# Reshaping a minibinder against Invasion associated locus B

The binder covers a two-part surface on Invasion associated locus B. One part is a helix near the target's C-terminus, where nonpolar side chains lie among lysines and an arginine, and the other is a patch of strands and loops. The binder is a helical miniprotein of 78 residues.

Target sequence: MKSLNAKAIRTLFALGGAACVAASGAGIAAAQQQQPPQGWFKACTKQEDVDICNVQNVLIAETGQMITGVSLIEVKGKVNRKVFQITVPTGRMVPPGIGMQIDGGQTQKIDYAICLPDRCIAEAQLTDQLVASFKKGSELTLTSVNFQNQPNPIKMPLSGFTAAYDGDPLPQSDIEDRQKKLQDFVNKNNQEFTDKLREAQEKAKKGE

Starting binder: MLSKMEKKMLKIAKALEKEGKEETGLPPDYYAIPVVREVRKEFLEEGGDEKSFNEFLEKLIEEEDEVKDLILSYKFLQ

The two are predicted to dock like this:
């Protein structure tokens, strides 16, 4: 028996990766940099017999690569489930899981649930204690281990989490706009990175 | 043993590894795909083919520590 809620959760989170995070509107245009959509936000949707809310934040590198994402997902209705997910690039050592620390505290190991071609997702039950710790904390440190057995600590701010978690979800139009701006940022900055690589290649060919 | 063309390509691979590291500030697994893709493109333009490119990468894994992690990341992630 296939769970509709599991499919809906995966679809919402999969769309929340580098390509699926809601794009925000055009920010203040800085001549130097377009800012990606930043910070914690809540997106809610209704699928058949359930309501699904996802409180999430995603870090994208200046070059357009996805660094990590965090989602707190609540499914309510015919099925009730609370899931905490961390998304990192694929190519991770599975047995160590992801180490999670808040403000340098004790490490909690979050086990991987699935690795897809482009990303790995670690998952745990979303508890009230976890939510409370996110509300009190300032910074997450999320440490994955790459296939060469090297730890990769990534820091994510918790500022704005409480307001997103306790507040109203973004309107659907804002989520769609956020998603578009994120995709545009990723595409543009991936291309700019590729252009810089080509410039470095030309210098190397000239012996510079 | 690297040919003259392969030595040129190694110099390019080292330059692109450095650029990827500097621009991202992250380990090679975050930038390996775009970096090695550019190396592959240049290798083919210099008259190589897919088979010789794969052989070239294997030589670099064995002989060139500076780009070893980059190439292993590429092979694993592609």
């Amino acid at each position: 028996m296939k769970s509709l809620n599991a499919k809906a959760i995966r679809t919402l989170f999969a769309l929340g990766g580098a390509a699926c995070v809601a794009a925000s509107g055009a920010g203040i245009a800085a001549a130097q940099q377009q800012q990606p959509p930043q910070g914690w936000f809540k997106a809610c949707t209704k699928q058949e017999d359930v309501d699904i809310c996802n409180v999430q934040n995603v870090l994208i590198a200046e070059t357009g690569q996805m660094i990590t994402g965090v989602s707190l997902i609540e499914v309510k209705g015919k099925v009730n489930r609370k899931v905490f997910q961390i998304t990192v690039p694929t190519g991770r050592m599975v047995p160590p899981g992801i180490g999670m620390q808040i403000d340098g505290g004790q490490t909690q190991k979050i086990d991987y649930a699935i690795c897809l071609p482009d990303r790995c997702i670690a998952e745990a039950q979303l508890t009230d204690q976890l939510v409370a710790s996110f509300k009190k904390g300032s910074e997450l440190t999320l440490t994955s281990v790459n296939f060469q057995n090297q730890p990769n600590p990534i820091k994510m701010p918790l500022s704005g989490f409480t307001a997103a978690y306790d507040g109203d979800p973004l309107p659907q139009s804002d989520i769609e706009d956020r998603q578009k701006k994120l995709q545009d940022f990723v595409n543009k900055n991936n291309q700019e990175f590729t252009d810089k690589l080509r410039e470095a290649q030309e210098k190397a060919k000239k012996g510079e | 043993m690297l040919s003259k063309m392969e030595k040129k390509m190694l110099k390019i691979a080292k330059a692109l590894e450095k650029e990827g590291k500097e621009e991202t500030g992250l380990p090679p697994d975050y930038y390996a795909i775009p970096v090695v893709r550019e190396v592959r493109k240049e290798f083919l333009e210099e008259g190589g083919d897919e088979k010789s490119f794969n052989e070239f990468l294997e030589k670099l894994i064995e002989e060139e520590d500076e780009v070893k992690d980059l190439i292993l990341s590429y092979k694993f992630l592609q």

All structures and binding changes here are computational predictions, not experimental observations. Each round makes substitutions in the parent sequence, meaning the best design so far, and is judged against it.

Round 1. Here Glu38Ile raises predicted binding. In the binder's second helix, Glu38 lies against target Leu197 and Arg198 and forms a salt bridge with the arginine. Isoleucine gives up that bridge, stays on Leu197 and reaches target Gln201. Covering the leucine with a nonpolar side chain is probably worth more than the charge pair. This variant becomes the parent sequence.

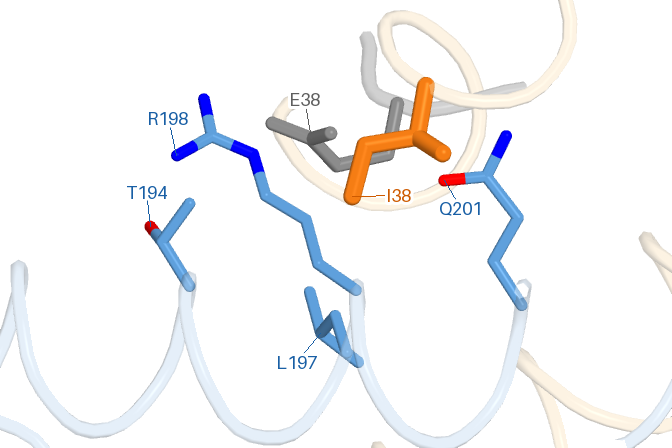
Glu38Ile beside target Leu197, Arg198 and Gln201, with the old side chain gray, the new one orange and the target's residues blue. Each close-up shows one of several predicted models, with close polar atoms joined by dashes; the text counts only contacts that most of the models share.

Round 2. The predicted consequence of Glu19Asp is greatly weakened binding. From the binder's first helix, Glu19 rests against target Leu197 and Ala200, whereas aspartate, one methylene shorter, reaches only Ala200. The charge is the same, so the glutamate's useful feature may be the nonpolar stem it offers to Leu197. Glu19 stays.

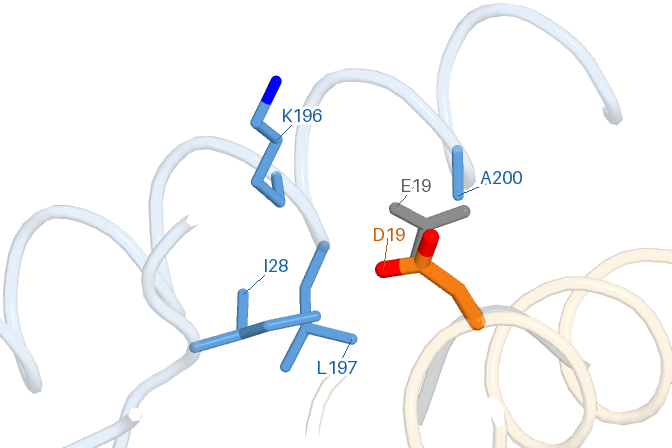
Glu19Asp with target Lys196, Leu197 and Ala200.

Round 3. In the Ile12Trp variant, the binder's modelled hold on the target is weaker. Ile12, in the first helix, sits against target Gln201 and Lys205. Tryptophan keeps Lys205 but trades Gln201 for Ala204, suggesting that the large ring fits this spot less well than a compact aliphatic group. The substitution is dropped.

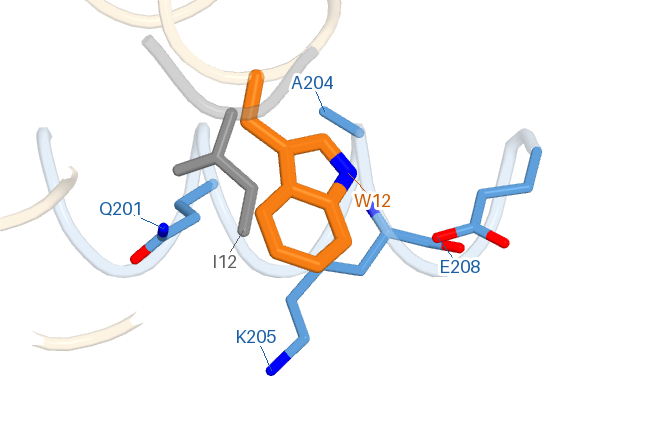
Ile12Trp with target Gln201, Ala204 and Lys205.

Round 4. Pro34Gln + Phe76Tyr seems to hurt predicted binding badly. Pro34, in the second helix, only grazes target Phe193 and Leu197, while glutamine settles against Phe193. In the fourth helix, tyrosine meets target Gly91 and Phe147 just as Phe76 does. Binder Leu26 loses touch with target Ile67, but the contacts hardly explain so large a drop or show which substitution causes it. Neither is kept.

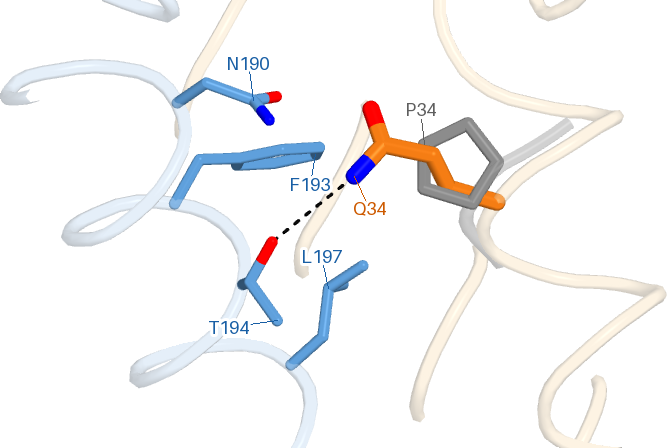
Pro34Gln with target Phe193, Thr194 and Leu197.

Round 5. For the Gly20Ile + Phe76Leu variant, we'd expect binding to be much weaker than the parent sequence's. No reliable bound arrangement emerges, so there are no new contacts to read. Gly20, in the first helix, skims target Phe193 and Leu197, and an isoleucine there might crowd them. Since the binder's Phe76 changes too, that remains a guess. Both are discarded.

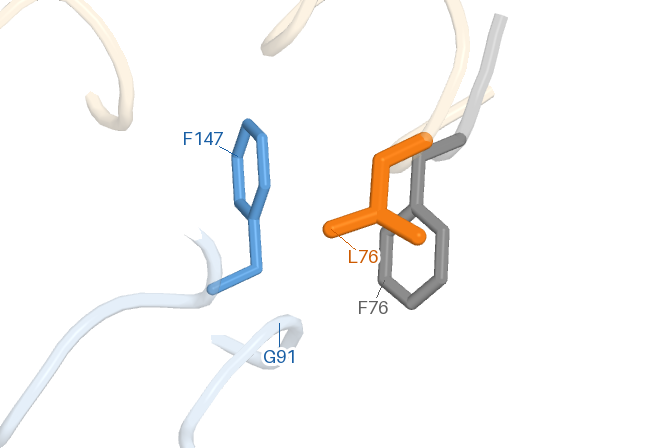
Phe76Leu with target Gly91 and Phe147.

Round 6. Here Val35Met lowers predicted binding. Both side chains touch target Leu197 from the second helix, but with methionine other contacts slip: binder Leu16 leaves target Ala200, Tyr30 loses its hydrogen bond to target Arg92, and Asp69 leaves target Gln148. The longer side chain may nudge the whole binder out of position. Valine remains.

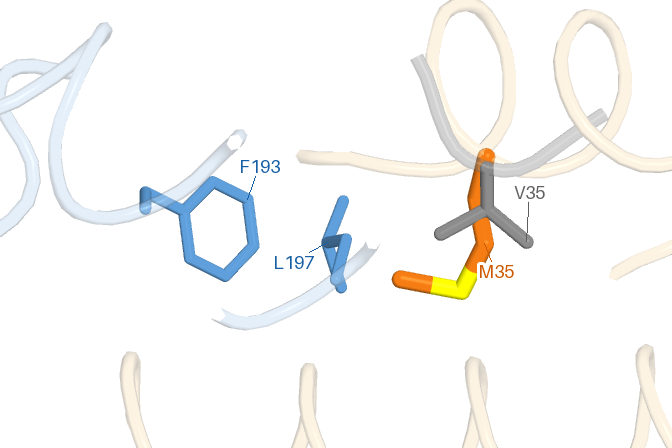
Val35Met with target Phe193 and Leu197.

Round 7. The computed consequence of Val35Phe + Glu42Phe is severely weakened binding, with no dependable model of the complex. In the parent sequence, Val35 touches target Leu197, and Glu42, further along the same helix, hydrogen-bonds to target Gln201 and pairs with Lys205. Phenylalanine adds bulk at the first site and can make neither polar interaction at the second. Either could be responsible, and both are dropped.

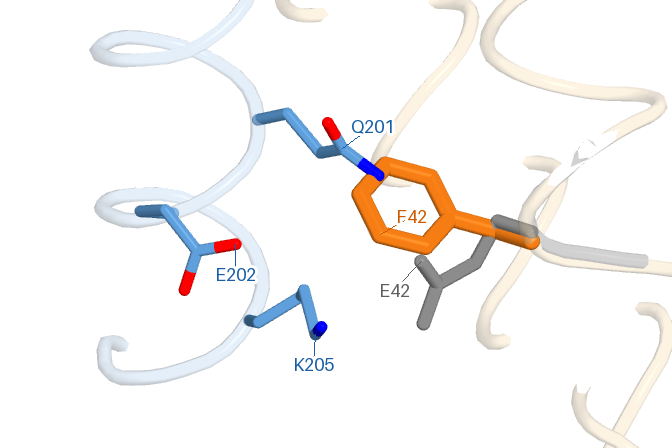
Glu42Phe, with the variant laid onto the earlier design's pose, beside target Gln201, Glu202 and Lys205.

Round 8. In the Leu16Val + Glu19Val variant, the binder's predicted hold is essentially unchanged. Within the first helix, Val16 keeps the leucine's contacts with target Leu197, Ala200 and Gln201. Val19 keeps Leu197 and Ala200 and adds Lys196. Set beside round 2, this suggests that position 19 needs nonpolar contact with Leu197 more than it needs a charge. With no gain, the parent sequence stands.

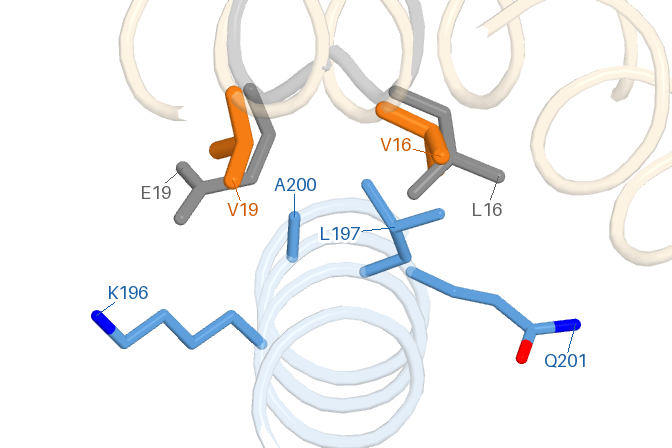
Leu16Val + Glu19Val with target Lys196, Leu197, Ala200 and Gln201.

Round 9. Ile12Gly seems to hurt binding in the model. Without a side chain, position 12 loses target Lys205 and only brushes Gln201, and binder Ile38 also slips off Gln201. Glycine tends to destabilize helices as well. Together with the tryptophan result, this points to a preference for a medium-sized side chain, and Ile12 is retained.

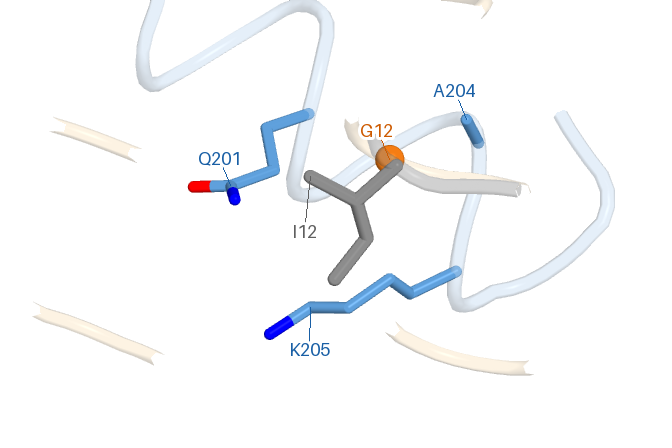
Ile12Gly with target Gln201, Ala204 and Lys205.

Round 10. For the Leu26Ala variant, we'd expect binding far weaker than the parent sequence's. Leu26 reaches from the loop between the binder's first two helices to Ile67 on a target strand, and alanine makes no lasting contact. Nearby, binder Thr24 loses target Thr63 and Phe193, and Tyr30 shifts from target Pro89 to Ile67 and Asn152. The leucine appears to anchor this region, and it stays.

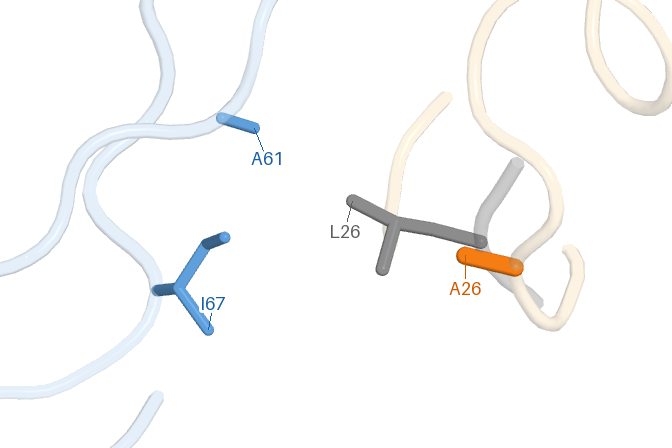
Leu26Ala with target Ala61 and Ile67.

Round 11. Here Leu72Glu keeps predicted binding about steady. Leu72, in the fourth helix, has only a glancing contact with target Phe147 and Gln148. Glutamate lies against Phe147 and hydrogen-bonds to Gln148, but the cost of taking a charged group partly out of water may cancel the benefit. It is not adopted.

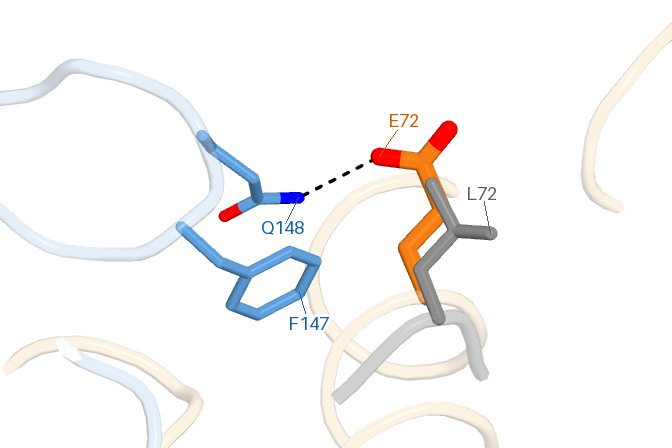
Leu72Glu with target Phe147 and Gln148.

Round 12. The modelled consequence of Glu23His is weakened binding. Near the end of the first helix, Glu23 lies along target Phe193 and Lys196 and forms a salt bridge with the lysine. Histidine keeps Phe193 and meets target Glu62, but leaves Lys196. Losing the charge pair is a likely cause, so the glutamate is kept.

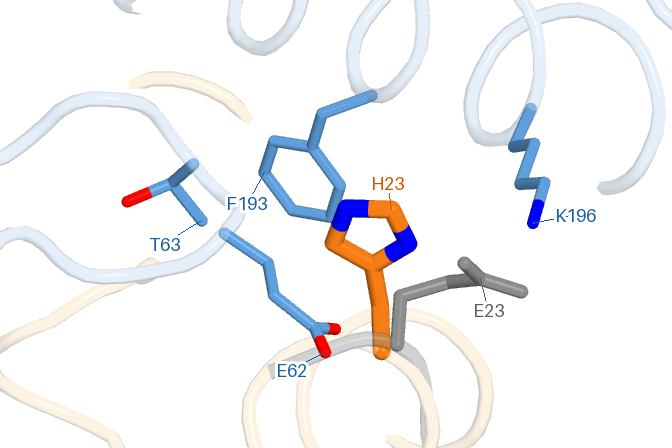
Glu23His with target Glu62, Thr63, Phe193 and Lys196.

Round 13. In the Lys41Glu + Leu77Met variant, the binder's predicted hold is stronger. Lys41, in the second helix, has no stable partner, whereas glutamate forms a salt bridge with target Arg198, which lost its pairing with the binder in round 1. In the fourth helix, Leu77 rests on target Thr90, while methionine only skims Pro89, Thr90, Gly91 and Pro117. The salt bridge is an attractive explanation, but neither substitution is tested alone. Both enter the parent sequence.

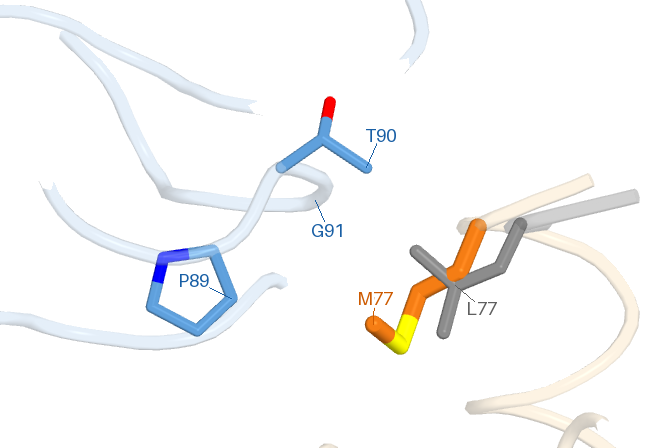
Leu77Met with target Pro89, Thr90 and Gly91.

Round 14. Ile38Leu + Leu72Pro seems to hurt computed binding. Leu38 keeps the isoleucine's contacts with target Leu197 and Arg198, but now meets Gln201 through a backbone hydrogen bond, and binder Glu42 loses its own bond to Gln201. Position 72 moves from target Gln148 to Phe147, and proline may distort the fourth helix. The two effects cannot be separated, and neither substitution is kept.

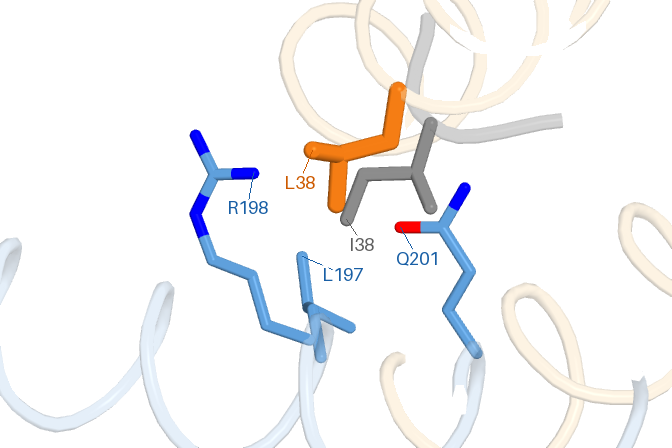
Ile38Leu with target Leu197, Arg198 and Gln201.

Round 15. For the Phe76Ala variant, we'd expect binding to be stronger than the parent sequence's. Phe76, in the fourth helix, touches target Phe147, and alanine keeps that contact with just a methyl group. The ring thus appears dispensable in this parent sequence, though the contacts do not show why removing it helps. The substitution is carried forward.

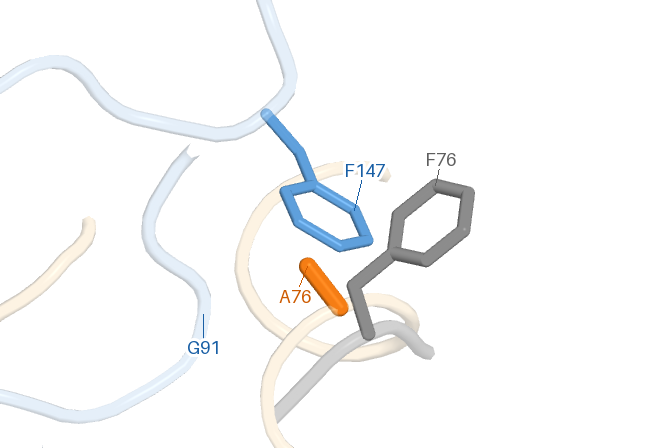
Phe76Ala with target Gly91 and Phe147.

The best design overall combines Glu38Ile + Lys41Glu + Phe76Ala + Leu77Met. It is predicted to bind far better than the starting binder, and its interface is modelled with confidence.

Final binder: MLSKMEKKMLKIAKALEKEGKEETGLPPDYYAIPVVRIVREEFLEEGGDEKSFNEFLEKLIEEEDEVKDLILSYKAMQ

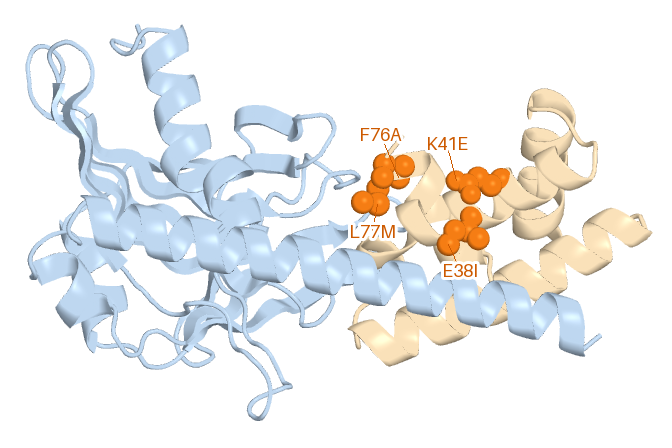
The whole final complex, with the target pale blue, the binder pale orange and the side chains that differ from the start as orange spheres.

Against this target, the predictions favor close nonpolar cover of the helix around Leu197. On the binder, that means isoleucine at 38, a compact valine at 35, an aliphatic residue at 16, and a side chain at 19 that offers carbon to Leu197. Further along, a medium-sized isoleucine at binder position 12 suits target Gln201 and Lys205.

Around this core, the favored design places glutamates at 23, 41 and 42, opposite target Lys196, Arg198 and Lys205, although only Glu23 is tested alone. On the strands and loops, the predictions favor binder Leu26 against target Ile67, and alanine suffices at 76 beside target Phe147. Binder Asp29 and Tyr30 also make contacts here but are never varied.

The predictions argue against aspartate at binder position 19, alanine at 26, histidine at 23, extra bulk at 35, and either extreme of size at 12. Substitutions at 20 and 34, and proline at 72, deserve caution, though each fares poorly only as part of a pair.